Designing a minibinder for a Kiloniella HPt domain-containing protein

Target sequence: MSNEVGEETIPFLVEQFRTDLRTHLAGVLDAARVHDVQELERESHTLKSVSGTFGALRLQERMRLINEACRRGEHEPAFKLVADVGDIGSLTMKAYQDN

Starting binder, 93 residues: SNEDDEILDIIEDIIYKIVRNVIEISKEIAESGGVSDSDSEVLKTLLSLVIYLKIILKELEENTDDEFNKEVIDWYLRLLDILEKIIKKLMKK

Predicted structure:
Amino acid sequence: MSNEVGEETIPFLVEQFRTDLRTHLAGVLDAARVHDVQELERESHTLKSVSGTFGALRLQERMRLINEACRRGEHEPAFKLVADVGDIGSLTMKAYQDN
Amino acid sequence: SNEDDEILDIIEDIIYKIVRNVIEISKEIAESGGVSDSDSEVLKTLLSLVIYLKIILKELEENTDDEFNKEVIDWYLRLLDILEKIIKKLMKK
């Protein structure tokens, strides 16, 4: 339709965010499923930053808590914190839908 | 290190504010068809900040041993590249 920068800027930027959010959210959930603490630490660290730069504050705070637990060696608390991340992530993805 | 984590948290907050301002100005341009003088000055400031943050982040990446922080820095740099291109297009350069 339109090729004007102003009309395409927000959908393009939001799609970049949604792609990164989807990727790292899947990474967090998969790491917890297989009990890979190192991968959980890696993915939660990245997703905290992705969430923060786009103002996804609920997801950001949960990732911060998970990451801190991983860094402290508190592995079972970290995995317990993932339990409702799927729900938080789904709400976050919905809030940043195209259109 | 803890100092690197604190620096990255500050940079994250700055990037968040840049993203918010770019989105808001983009909406105003799409609705009005033009860039106000006030928005033009904000865009110039945002562009300078993006360029400065890229320099800081590249130096931090070169000096950190933390693999997880390097991954976050790489992601910030990719986002800042996108923001730089968007800001320049909004400024009509």

The site is almost entirely helical. Target I10, L13 and F54 offer nonpolar surface, S49, V50, G52 and T53 form a stretch of small side chains, and D20, E41, R42 and K48 supply charges. The binder meets them with helices 1 and 3.

All structures here are predicted, and every binding outcome is computed from their interfaces rather than measured. Each variant is made from and compared with the current lead, the best design so far.

1. What's the likely effect of S26D? A predicted gain in binding, so this variant becomes the current lead. In helix 1, serine lies against target T9 and I10, while aspartate keeps only I10. Nearby packing shifts: binder I82 gains target L13 and binder I86 gains target E8 and I10, as binder K27 and L83 loosen their contacts. The benefit may come from this resettling, since the aspartate forms no salt bridge.

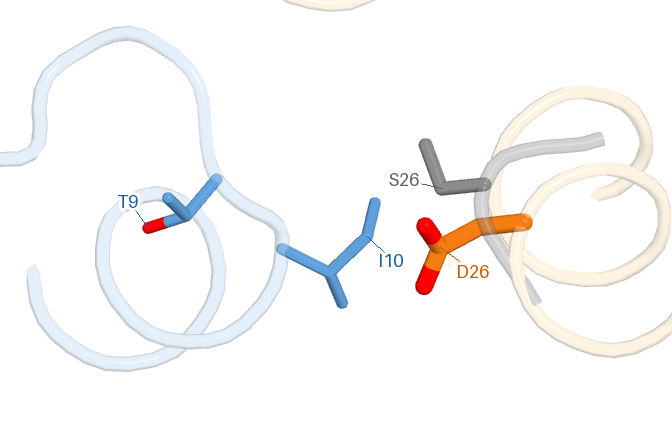
S26D beside target T9 and I10, with the old side chain gray, the new one orange and target residues blue. Each close-up shows one of several predicted models, with close polar atoms joined by dashes; the text goes by what most predictions agree on, which may be fewer bonds.

2. Does binding survive L79I intact? Yes, it is predicted to stay about the same, and the current lead stands. This helix 3 residue trades target T53 and F54 for L13. Isoleucine branches closer to the backbone than leucine, and one nonpolar contact appears to make up for another.

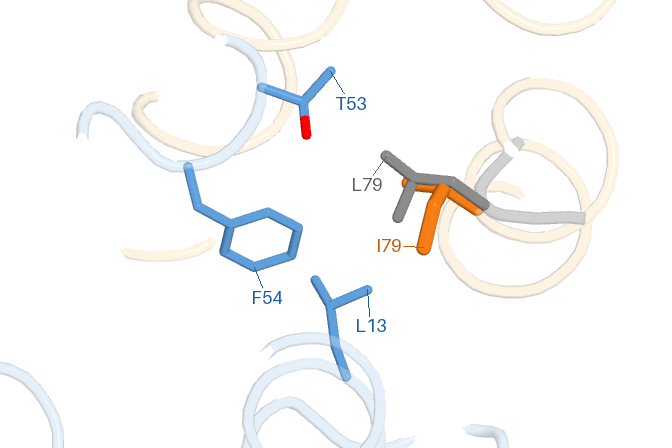
L79I among target L13, T53 and F54.

3. Would D9Y+E71G+I86M hurt the binder's grip on the target? Yes, predicted binding weakens sharply. In the current lead, binder D9 and E71 form salt bridges with target K48 and R42, and binder I86 rests on target E8, T9, I10 and L13. The variant cannot be placed reliably. Losing two acids and putting flexible glycine in a helix could both matter, but the edits' effects cannot be separated.

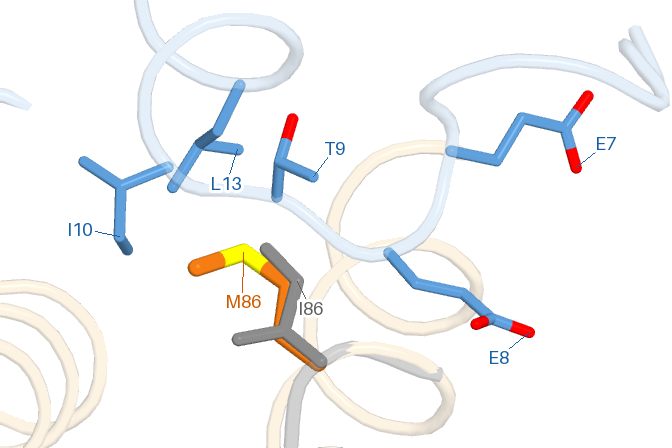
I86M, overlaid on the earlier design's pose, near target E8, T9, I10 and L13.

4. Does N69Q reduce the binder's affinity? Yes, computed affinity falls a long way. The helix 3 asparagine hydrogen-bonds to target H45. Glutamine carries the same amide one carbon farther out, which may spoil a close fit, though there is no dependable model of the complex to confirm it.

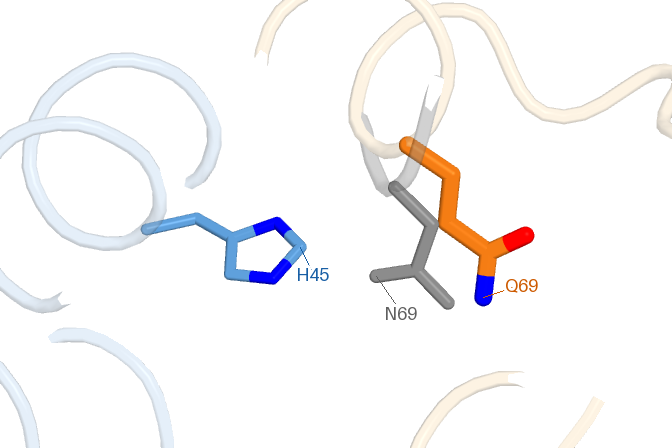
N69Q next to target H45.

5. Which direction does binding move with E12R+F68K+L83E? Steeply downward in the prediction, leaving the binder's placement uncertain. Binder E12 normally pairs with target K48, touches G52 and hydrogen-bonds to Q60. Binder F68 covers target E41, R42 and H45, while binder L83 only grazes target L13. New positive charges near K48 and R42 are plausible causes, but neither is tested alone.

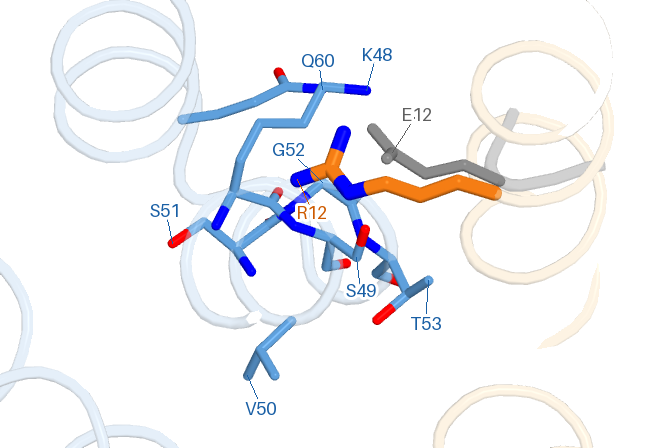
E12R, overlaid on the earlier design's pose, near target K48, G52 and Q60.

6. What's the likely effect of Y16W+N69S+L79E? A large predicted loss in binding, with no trustworthy docking arrangement. Binder Y16 and L79 ordinarily meet target T53 and F54 from separate helices, and binder N69 bonds to target H45. A bulkier ring might crowd that patch, glutamate would be costly to bury there, and serine might fall short of the histidine.

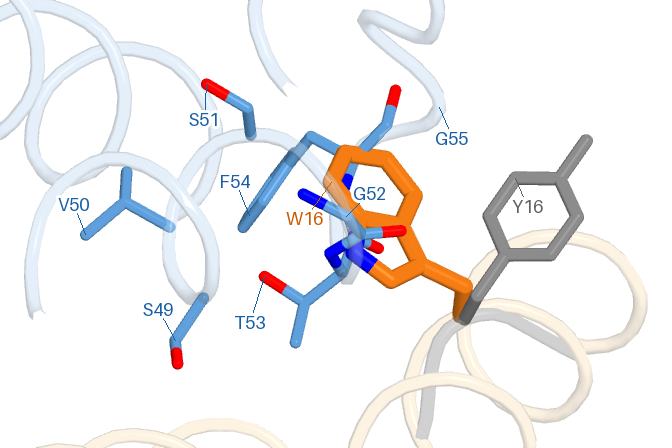
Y16W, overlaid on the earlier design's pose, near target T53, F54 and G55.

7. Does binding survive Y76P intact? No, it is expected to weaken greatly. The tyrosine hydrogen-bonds to target S49 and leans on S49 and T53. Proline lacks both that reach and the backbone NH a helix needs, so it may distort helix 3, although the modelled complex is too uncertain to tell.

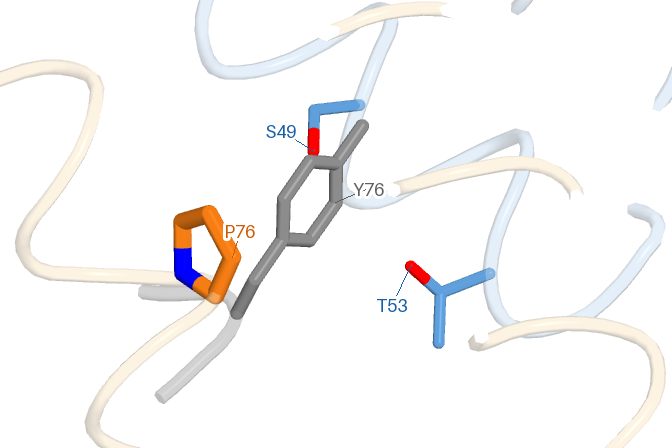
Y76P beside target S49 and T53.

8. Would Y76T hurt the binder's grip? Yes, modelled binding is much weaker. Threonine gives up tyrosine's contacts with target S49 and T53. Binder E12 shifts to S49, leaving target K48, G52 and Q60, while binder V19 picks up target L13. Threonine's short, branched side chain may suit this helical position poorly, and the lost salt bridge may add to the cost.

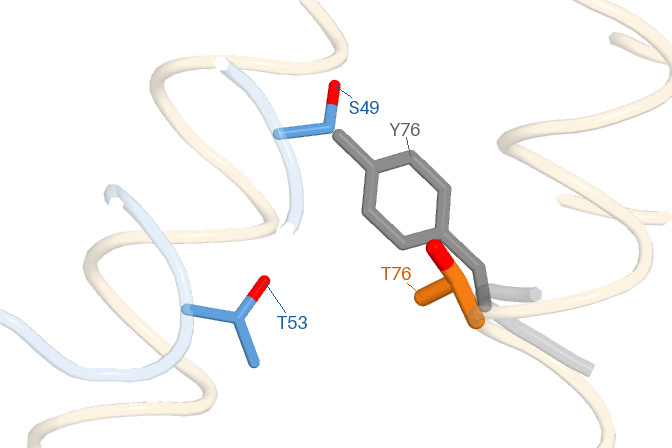
Y76T beside target S49 and T53.

9. Does E71R reduce affinity? Yes, predicted affinity drops heavily. The helix 3 glutamate lies along target R42 and forms a salt bridge with it. No convincing pose emerges for the variant, but replacing an attraction with two neighbouring positive charges is a likely explanation.

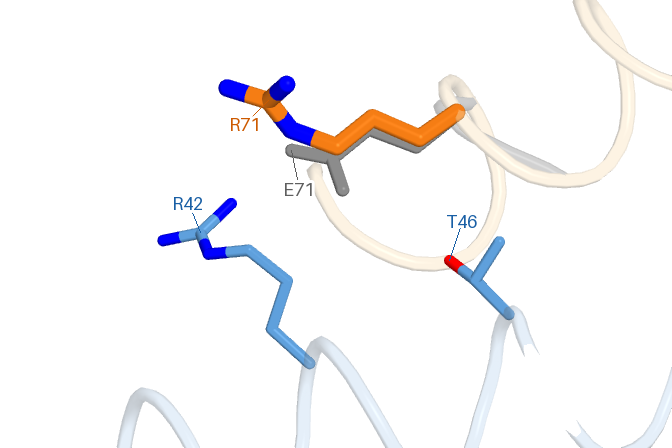
E71R, overlaid on the earlier design's pose, near target R42 and T46.

10. Which direction does binding move with V19E? Far downward, according to the prediction. The helix 1 valine sits against the ring of target F54, and with glutamate the binder finds no reliable position. A carboxylate would probably have to shed water here without a positive partner to compensate.

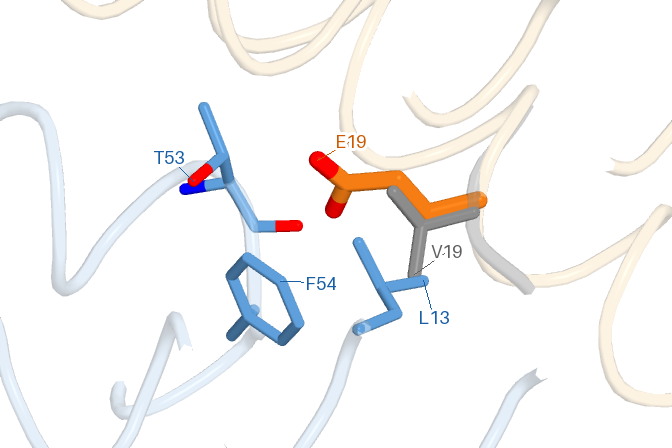
V19E, overlaid on the earlier design's pose, near target L13, T53 and F54.

11. What's the likely effect of W75L+L79I+I82Q? No real change in predicted binding, so these helix 3 edits are not kept. Tryptophan hydrogen-bonds to target D20 and spreads over V50, T53 and F54, whereas leucine touches just S49 and V50. Binder I79 keeps target T53 but not F54, and binder Q82 retains target F12, L13 and Q16. The large ring and its hydrogen bond seem dispensable, at least in this combination.

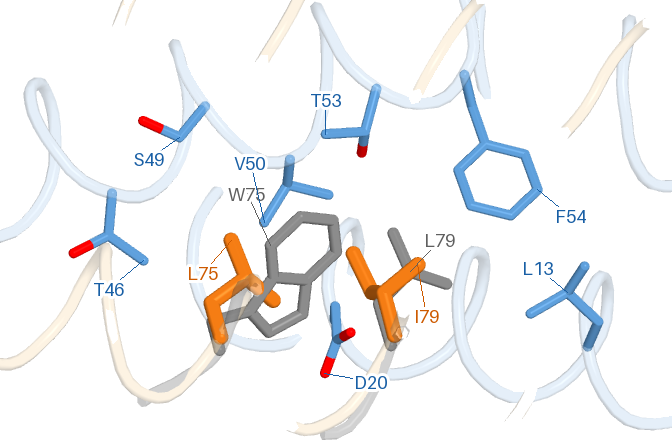
W75L+L79I among target D20, S49, V50, T53 and F54.

12. Does binding survive Y16K+F68L+E71Q intact? No, computed binding weakens severely. Binder K16 keeps target T53 but loses F54 and G55. Binder L68 retains the phenylalanine's partners, while neutral Q71 touches target R42 without a salt bridge. Elsewhere, binder E12 loses its bridge to target K48, and binder Y76 loses its hydrogen bond to target S49 and its contact with T53. Lost aromatic packing and lost charge pairs may share the blame.

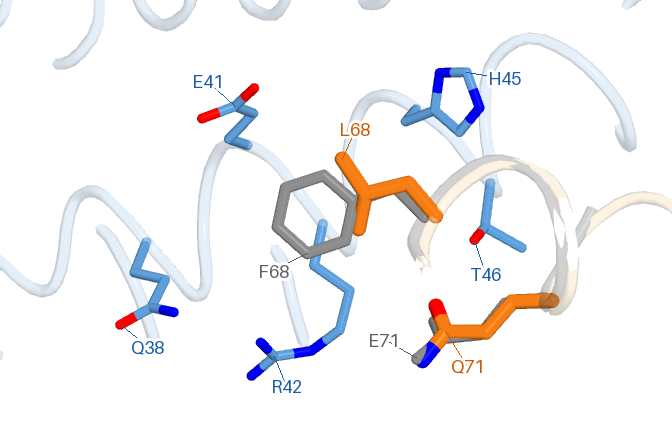
F68L+E71Q beside target E41, R42 and H45.

13. Would E12D+V42I+W75F hurt the binder's grip? No, it is predicted to improve it, and all three edits enter the current lead. The shorter acid at binder 12 leaves target K48 and Q60, keeps G52 and hydrogen-bonds to the backbone of T53. Binder F75 fits against target D20, S49 and V50, giving up T53, F54 and the hydrogen bond to D20. Binder 42, in helix 2, has no lasting target contact before or after. Smaller side chains may fit the stretch around S49 better, but no single edit can take the credit.

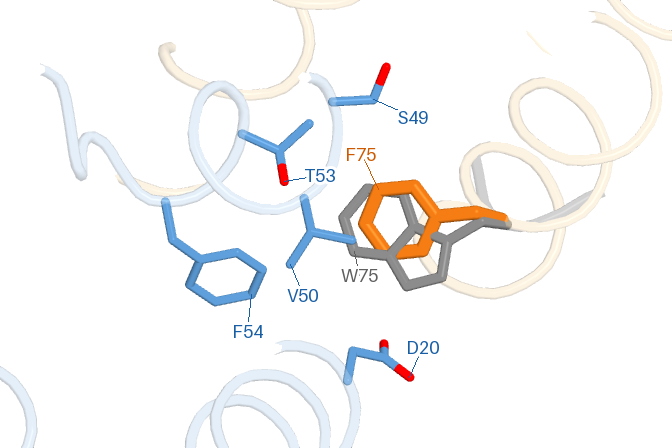
W75F among target D20, S49, V50, T53 and F54.

14. Does F68R+E71R+F75W reduce affinity? Yes, modelled affinity decreases greatly. Binder W75 recovers its hydrogen bond to target D20, and binder R68 pairs with target E41 while still touching H45. However, R68 also approaches the target's own R71, binder R71 faces target R42 where a salt bridge used to be, and binder V72 leaves H45. Repulsion probably outweighs the new bonds, in line with E71R alone.

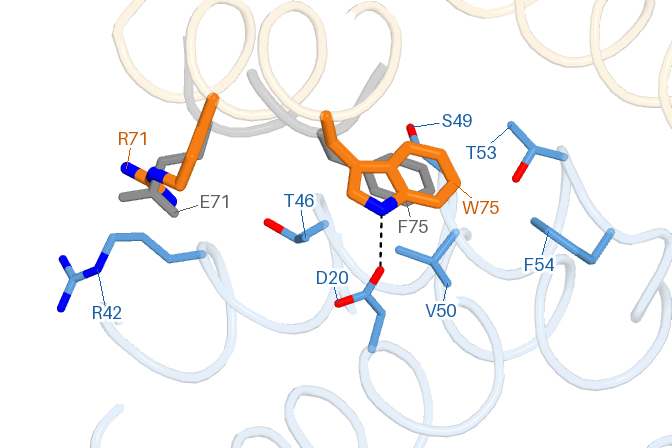
F75W+E71R with target D20, R42, V50, T53 and F54.

15. Which direction does binding move with A30K+E71D+Y76Q? Upward in the prediction, making this variant the current lead. Binder 30 makes no consistent target contact as either residue. Binder D71 keeps the salt bridge to target R42 with less packing. Binder Q76 only brushes target S49, while binder D12 leaves target G52, settles against S49 and T53 and hydrogen-bonds to S49. D12 may be taking over tyrosine's role, but a similar shift accompanies Y76T, so contacts alone do not explain the gain. Glutamine's better fit in helices, or the accompanying edits, could make the difference.

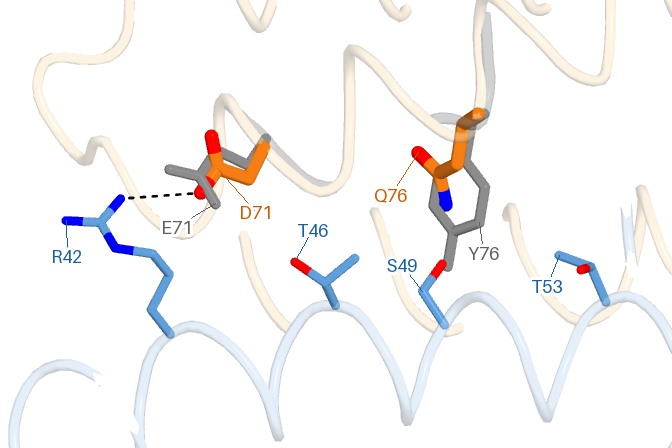
E71D+Y76Q beside target R42, T46, S49 and T53.

16. What's the likely effect of D9E? Essentially no change in expected binding, so the current lead keeps D9. The longer helix 1 acid pairs with target R64 instead of K48, apparently an even exchange of salt bridges.

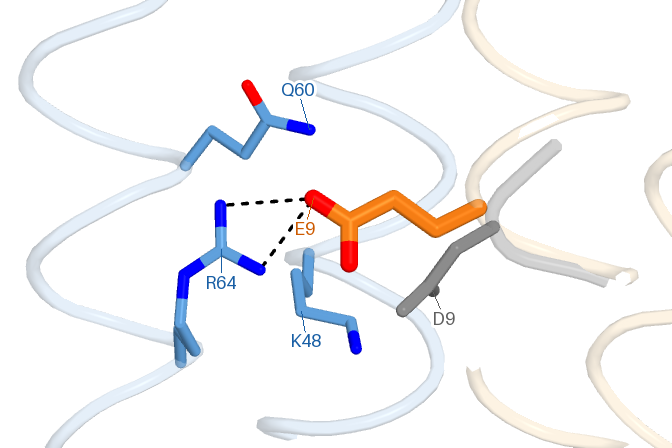
D9E near target K48, Q60 and R64.

The best design overall is variant 15, which carries E12D+S26D+A30K+V42I+E71D+W75F+Y76Q and is predicted to bind far better than the starting binder, with a confidently modelled interface.

Final sequence: SNEDDEILDIIDDIIYKIVRNVIEIDKEIKESGGVSDSDSEILKTLLSLVIYLKIILKELEENTDDEFNKDVIDFQLRLLDILEKIIKKLMKK

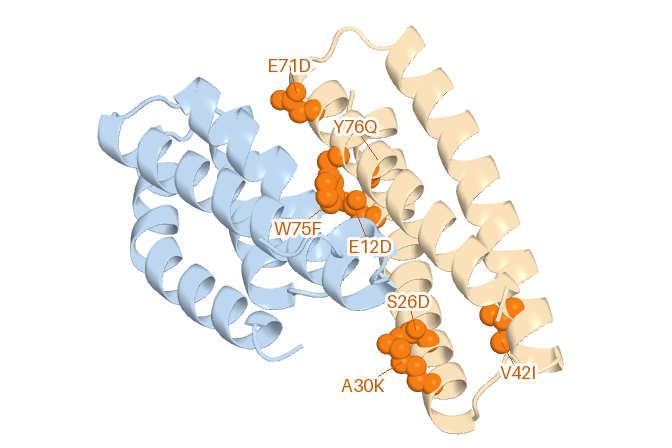
The whole final complex, with the target pale blue, the binder pale orange and side chains that differ from the start as orange spheres.

Against this target, the predictions favor a nonpolar centre bordered by acids. Binder I15, Y16, V19 and L79 cover the target's T53 and F54 patch, and binder I23, I82, L83 and I86 extend the packing along the target helix bearing I10 and L13. Binder 79 accepts leucine or isoleucine. Binder 75 suits a hydrophobic side chain such as phenylalanine and need not hydrogen-bond to target D20, which pairs with binder R78 in the final model. Around target H45, the favored arrangement is packing from binder F68 and V72 with a hydrogen bond from N69.

At the border, the predictions favor an acid at binder 71, joined by E67, facing target R42, and acids at binder 5 and 9 facing target R71 and K48. They also favor aspartate at binder 26 and, within the combinations tried, D12 and Q76 near target S49. They argue against positive charge facing target R42, a charge at binder 19, lengthening binder N69 to glutamine, and proline or threonine at binder 76.